# Nanobody designs against a putative HTH-domain transcription regulator from Oscillatoriophycideae

Target sequence: MMSGLKTPSNYYLELVTSFPPRPITNEEELIANQNRINFILDKGLLNEDEKDYLRVFGMLVYEYEEKHKPMPKLEGVDLLKAVMEE

Starting nanobody, numbered sequentially like the target: QVQLQESGGGLVQAGGSLRLSCAASEHTGPIRAVGWFRQAPGKEREFVAAINRRGGSTYYADSVKGRFTISRDNAKRTQYLQMSSLKPEDTAVYYCAAILFVKNIRREELYLYWGQGTQVTVSS

Folding the sequences together gives this model.
Amino acid sequence: MMSGLKTPSNYYLELVTSFPPRPITNEEELIANQNRINFILDKGLLNEDEKDYLRVFGMLVYEYEEKHKPMPKLEGVDLLKAVMEE
Amino acid sequence: QVQLQESGGGLVQAGGSLRLSCAASEHTGPIRAVGWFRQAPGKEREFVAAINRRGGSTYYADSVKGRFTISRDNAKRTQYLQMSSLKPEDTAVYYCAAILFVKNIRREELYLYWGQGTQVTVSS
């Protein structure tokens, strides 16, 4: 069987065209991307095109946050918080 | 792509304990939280517990509060569900799932990655 690219659906192309995913380079861009993400999430039940679209944004937001907002070291604190928040 | 693998399920007597594990792959890290859902035969899948990767906040369904504890091992990209005081009504397939954007951590439709499930059976 030939391994090949699957043609994107028209709906997926509309998602991309309406708001193209691009690398996030500053806080203003992060906020714009978060607003787009929330718009999609607010639709409720998501189809696979919407999920794939969100997966791309997941990578972009993660990349930006790892560079500019590194996760603090929370080993002991995370465990204490989990136990304390009953 | 994120791969989730559950382990630790099995058969246990009522009142007993089990610990479930959920391991995530090494290659992707966009996950904001990991959660557990469960589905008993003939019932809808329901939220059990979740833990946010940033800050470590935890969330529980009312039916399991005080009996189940979710935790994580930051070094291993693994999270655990410690289940204690198990009851026959806890019998279900337990699914590990991951969410990329925490808008409502209890809504299963917002979880984009799912494990295959592990059976937990609690006998009388």

All structures and binding outcomes here were predicted, and none was tested experimentally.

## CDR3 and the target's helices

The L100D variant of the binder lost predicted affinity against the starting design, the first baseline. Leu100 in CDR3 had rested against target Arg55. Aspartate might have paired with that arginine, but the variant could not be placed reliably on the target. Nonpolar contact may have suited this spot better than a short, charged side chain.

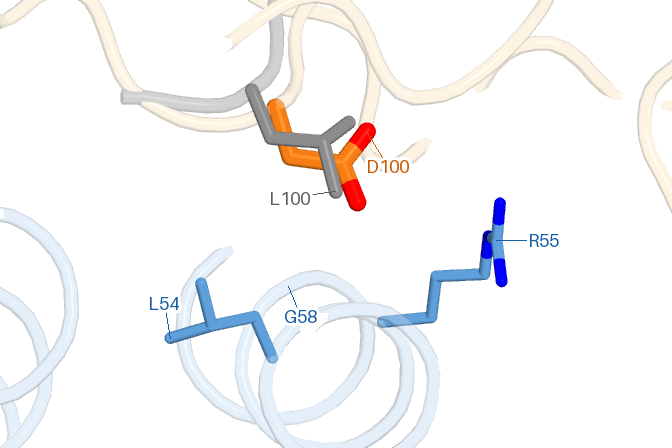
L100D near target Leu54, Arg55 and Gly58, with the old side chain gray, the new one orange and target residues blue. Dashes in these pictures mark polar contacts in a single prediction; the description keeps to bonds found in a majority of the models.

With F101Y and K103H, the modelled interaction lost strength against the baseline. Binder Phe101 had sat among target Ile37, Leu54, Phe57 and Gly58, while binder Lys103 lay against target Leu41 and formed a salt bridge with Asp42. No dependable pose emerged. Tyrosine added a hydroxyl in greasy surroundings and histidine gave up reach and most of the charge, so either could have been responsible.

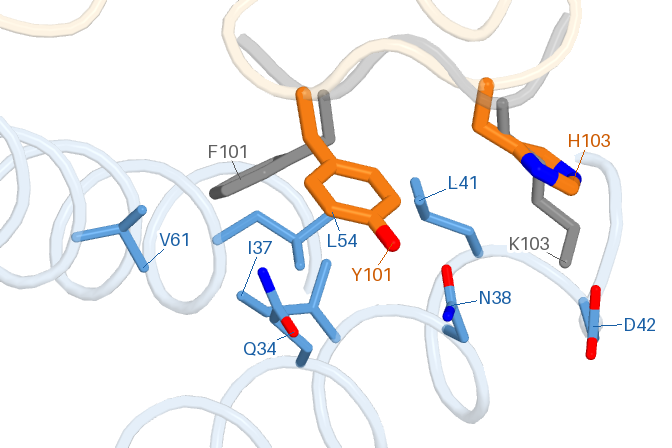
F101Y and K103H overlaid on the earlier pose, near target Ile37, Leu41, Asp42 and Leu54.

For K103R, predicted binding improved. In a shifted pose, the binder's arginine kept the contact with target Leu41 and the salt bridge to Asp42, and also reached Asn38. Its broad guanidinium group probably covered more of this surface while preserving the charge. K103R was carried into the baseline.

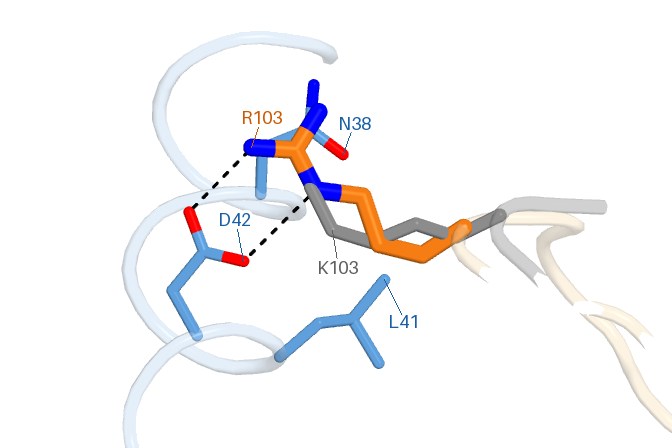
K103R beside target Asn38, Leu41 and Asp42.

## The flanking loops and the edges of the site

The G29W and L110M variant suffered a large loss of predicted affinity. Binder Gly29 in CDR1 had grazed target Tyr62, and Leu110 in CDR3 had leaned on target Leu41. The new complex was too uncertain to interpret. Tryptophan may have crowded the loop, though methionine's share of the loss was unknown.

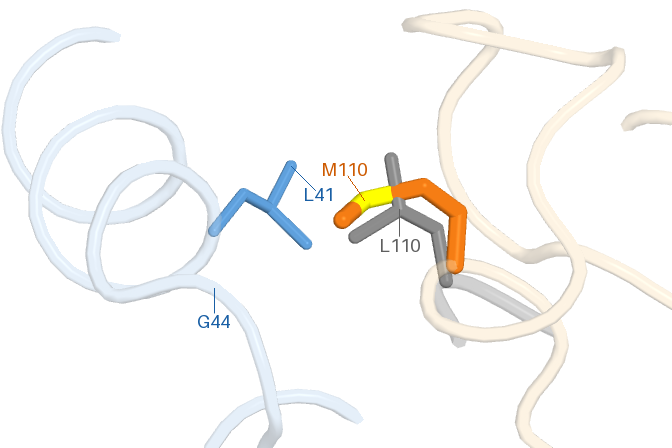
L110M overlaid on the earlier pose, near target Leu41 and Gly44.

With R54K, the computed interaction was weaker than the baseline's. Binder Arg54 in CDR2 had formed a salt bridge with target Glu66, a hydrogen bond to the Lys69 backbone and a contact with Met71. The pose moved, and lysine only brushed target Pro70. Charge alone apparently could not sustain the contacts arginine had made in this baseline.

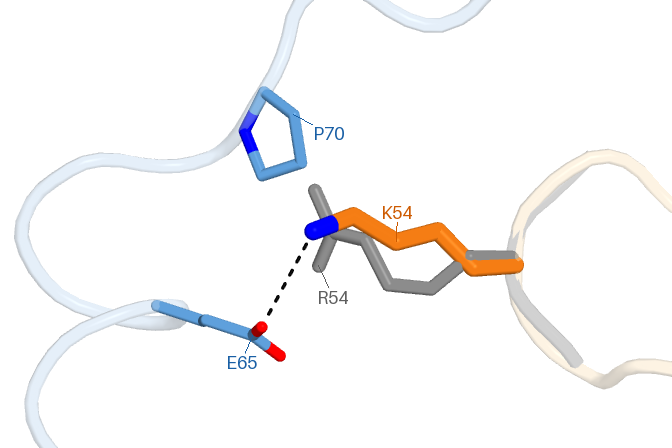
R54K near target Glu65 and Pro70, with the old binder overlaid on the new pose.

For R53I, F101L, R107N and Y113R together, predicted binding deteriorated sharply. Binder Arg53 and Arg107 had only skimmed target Met71 and Gly44, respectively. More was at stake at Phe101, whose target patch now included Val61, and at Tyr113, which lay against target Arg55 and hydrogen-bonded to it. The pose was unresolved. Leucine may have underfilled the patch, and Arg113 may have repelled target Arg55, but neither was tested alone.

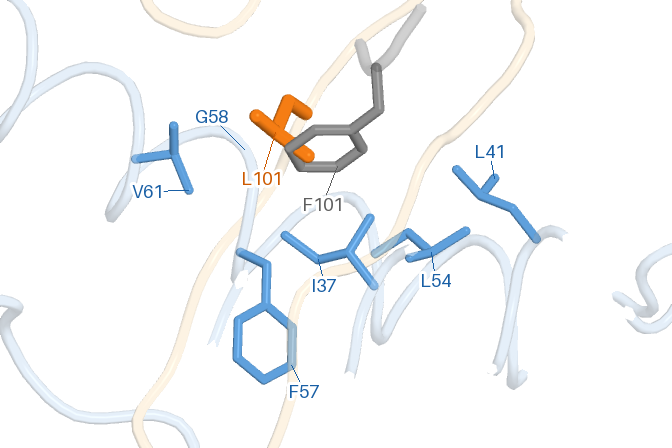
F101L overlaid on the earlier pose, among target Ile37, Leu54, Phe57, Gly58 and Val61.

## CDR3 and its neighbors

The variant carrying F101Y, R103S, E109M and L112E lost much of its predicted affinity. Besides altering the binder's Phe101 ring, it removed the side chain that paired with target Asp42. Binder Glu109 had touched target Leu45, and Leu112 had lain along target Lys51 with a backbone hydrogen bond to Arg55. With so many contacts disturbed and no credible pose, the cause could not be assigned.

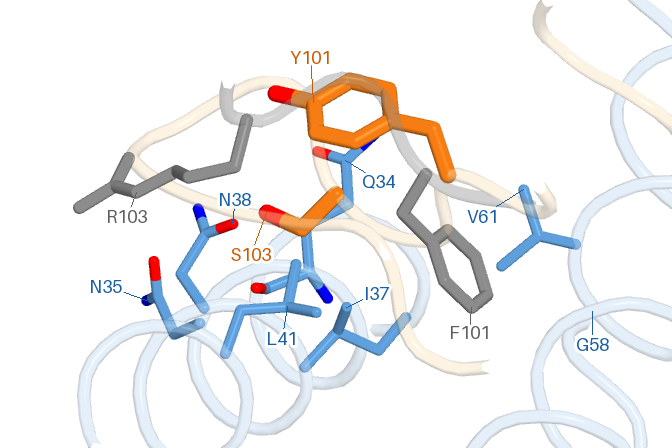
F101Y and R103S overlaid on the earlier pose, near target Ile37, Asn38, Leu41 and Val61.

With V102L, the modelled interaction kept roughly the baseline's strength. Binder Val102 had no consistent target contact, and leucine only grazed target Asp78 and Ala82. As the pose shifted, binder Arg103 gained a hydrogen bond to target Asn38, while binder Arg54 lost its contact with Met71. These changes may have offset each other, and the edit was not adopted here.

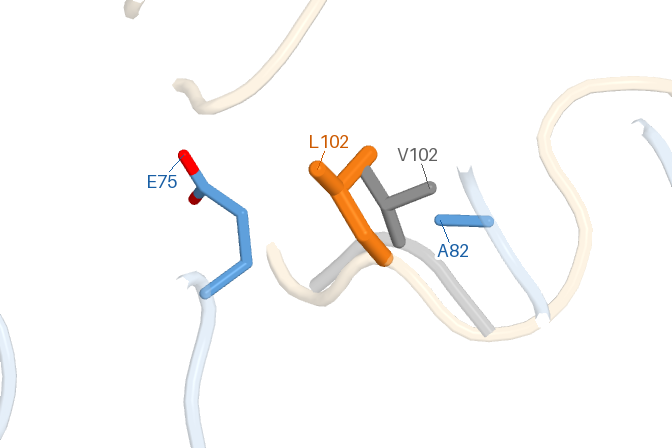
V102L near target Glu75 and Ala82, with the old binder overlaid on the new pose.

## CDR1 and the helix bearing target Tyr62

For P30V with R54K, predicted binding deteriorated. Binder Pro30 had nestled against target Gly58, Met59 and Tyr62, and the variant had no trustworthy pose. Valine lacked proline's backbone constraint, but R54K alone had already weakened this baseline in the predictions, so valine's effect remained unclear.

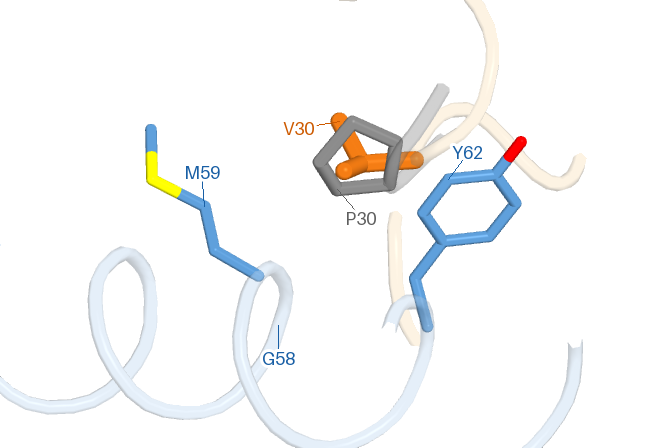
P30V beside target Gly58, Met59 and Tyr62.

The R32K and I99M variant gained predicted affinity. Binder Lys32 preserved the salt bridge to target Glu65, and position 99 made no steady contact before or after. In the shifted pose, binder Arg107 hydrogen-bonded to the target's Gly44 backbone and Leu112 reached target Leu54. Meanwhile binder Arg54 lost its bond to target Lys69, and Arg103 lost its contact with Asn38. The benefit may have come from reseating the loops, and neither edit could be credited separately. Both joined the baseline.

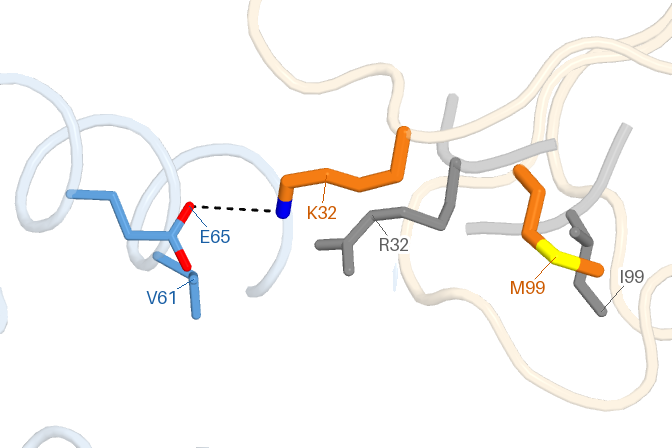
R32K and I99M, shown with target Val61 and Glu65.

With P30S and L112F, the computed interaction fell below the baseline in strength. Binder Pro30 had contacted target Met59 and Tyr62, whereas serine touched only Gly58. Phe112 retained leucine's contacts and added target Leu46. The pose also moved: binder Glu109 gained a backbone hydrogen bond to target Lys51, but Phe101 lost target Phe57 and Arg107 lost its bond to Gly44. The additions apparently did not make up for the losses.

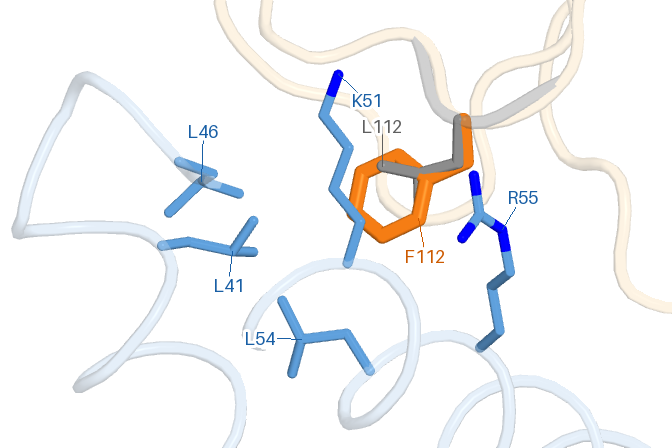
L112F among target Leu46, Lys51, Leu54 and Arg55, with the old binder overlaid on the new pose.

## The hydrophobic patch and its surroundings

For F101P, predicted binding deteriorated severely. The binder's ring had spanned target Ile37, Leu41, Leu54, Phe57 and Gly58, and the proline variant found no convincing placement. Proline offered far less surface and could also have distorted CDR3. As a lone edit, this was the most direct evidence that the position mattered.

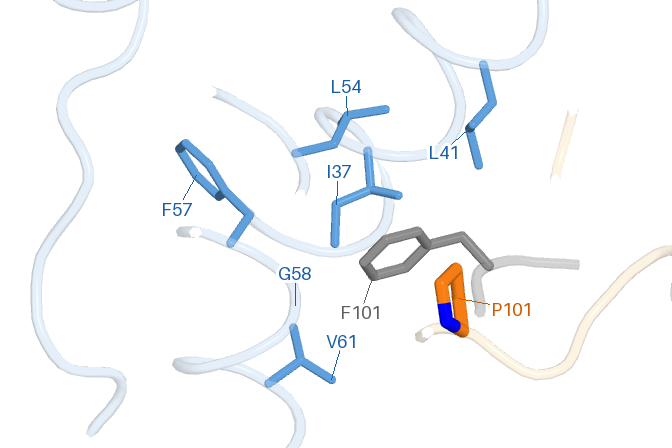
F101P among target Ile37, Leu41, Leu54, Phe57 and Gly58.

The variant with P30L, L100F, Y111R and L112R showed a steep drop in predicted affinity. Binder Leu100 had by now only light contact with target Arg55 and Gly58, and Tyr111 had no stable partner. Pro30 and Leu112 had been more firmly engaged. No reliable pose remained. Placing Arg112 beside target Lys51 and Arg55 was plausibly repulsive, although losing the proline could also have contributed.

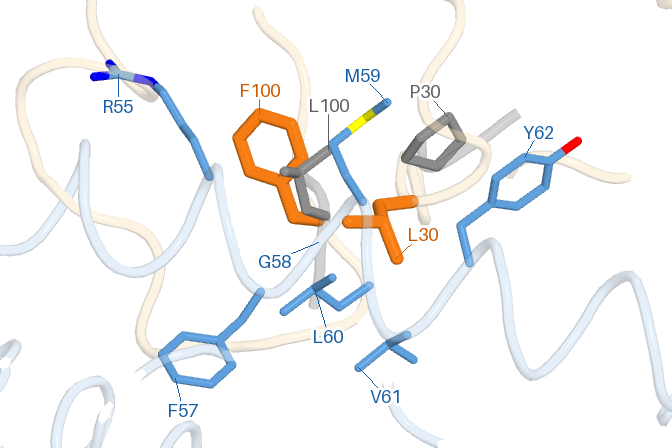
P30L and L100F overlaid on the earlier pose, near target Arg55, Gly58, Met59 and Tyr62.

With R54Y, L100F, R103K and E109R, the modelled interaction lost strength against the baseline. Binder Arg54 no longer had a steady contact, and tyrosine merely brushed target Glu65. Phe100 sat more closely against target Arg55 and Gly58, Arg109 still touched Leu45, and the shifted pose brought binder Pro30 onto Gly58. Lys103 kept the salt bridge to target Asp42 but lost Leu41. This fit the earlier preference for arginine there, without isolating it.

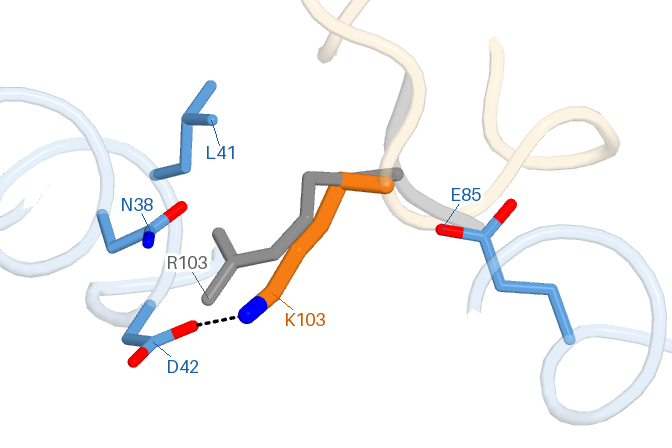
R103K near target Asn38, Leu41 and Asp42, with the old binder overlaid on the new pose.

For G29V, R54L, F101H and L112E, predicted binding fell far below the baseline. Binder Gly29 and Arg54 had made little or no contact, whereas Phe101 and Leu112 had both rested on target Leu54. The variant's placement was uncertain. Polar replacements at these two hydrophobic positions were the likeliest cause, despite the positive target residues near Glu112.

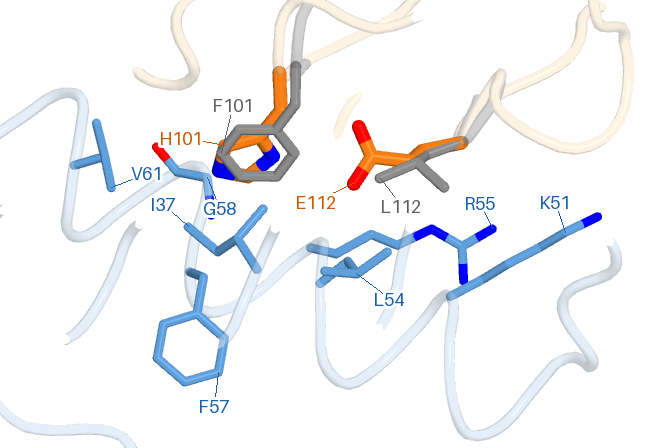
F101H and L112E overlaid on the earlier pose, near target Ile37, Lys51, Leu54, Arg55 and Phe57.

## CDR2 and CDR3 at the periphery

The variant combining R54K, G55D, V102L and I105L gained predicted affinity and became the baseline. None of these binder positions held a steady target contact before or after. The pose shifted and binder Arg107 lost its bond to target Gly44, so the contacts did not explain the gain. R54K may have been tolerable this time because the arginine had already lost its partners.

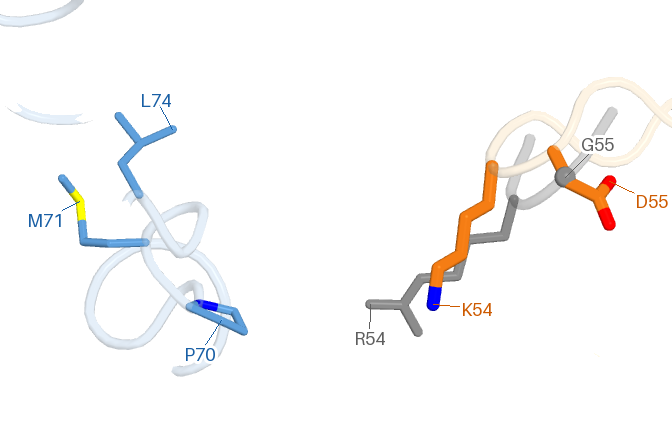
R54K and G55D, shown with target Pro70, Met71 and Leu74.

## The final interface

The best design carried R32K, R54K, G55D, I99M, V102L, K103R and I105L. It was predicted to bind far better than the starting nanobody, with moderate confidence in the modelled interface.

Final sequence: QVQLQESGGGLVQAGGSLRLSCAASEHTGPIKAVGWFRQAPGKEREFVAAINRKDGSTYYADSVKGRFTISRDNAKRTQYLQMSSLKPEDTAVYYCAAMLFLRNLRREELYLYWGQGTQVTVSS

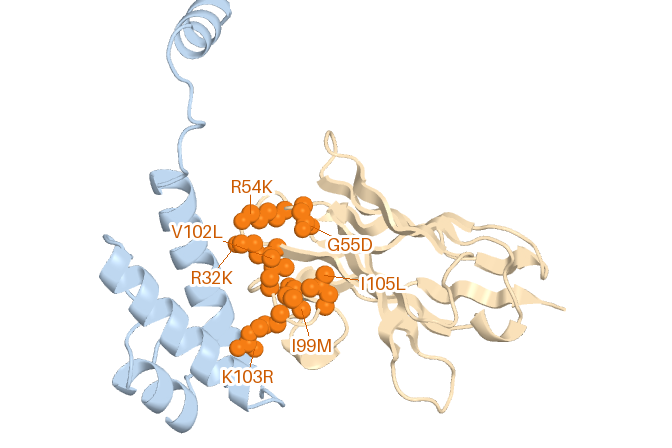
The final complex, with the target pale blue, the binder pale orange and side chains that differ from the start as orange spheres.

The predictions favored phenylalanine at binder position 101, covering target Ile37, Leu41, Leu54, Phe57 and Gly58. Beside it they favored arginine at 103, which lay on target Leu41, paired with Asp42 and hydrogen-bonded to Asn38. Binder Leu112 supplied nonpolar contact with target Lys51, Leu54 and Arg55, plus a backbone hydrogen bond, and Tyr113 also rested on Arg55. In CDR1, the favored designs kept proline at 30 against target Met59 and Tyr62, and a positive side chain at 32 for Glu65.

The predictions argued against aspartate at binder position 100 and proline at 101. Designs with other replacements of Phe101, any replacement of Pro30, a larger residue at 29, or a charge at 112 or 113 also fared worse, though always alongside other edits. Positions without steady target contact left the most room for change, and which positions those were depended on the pose.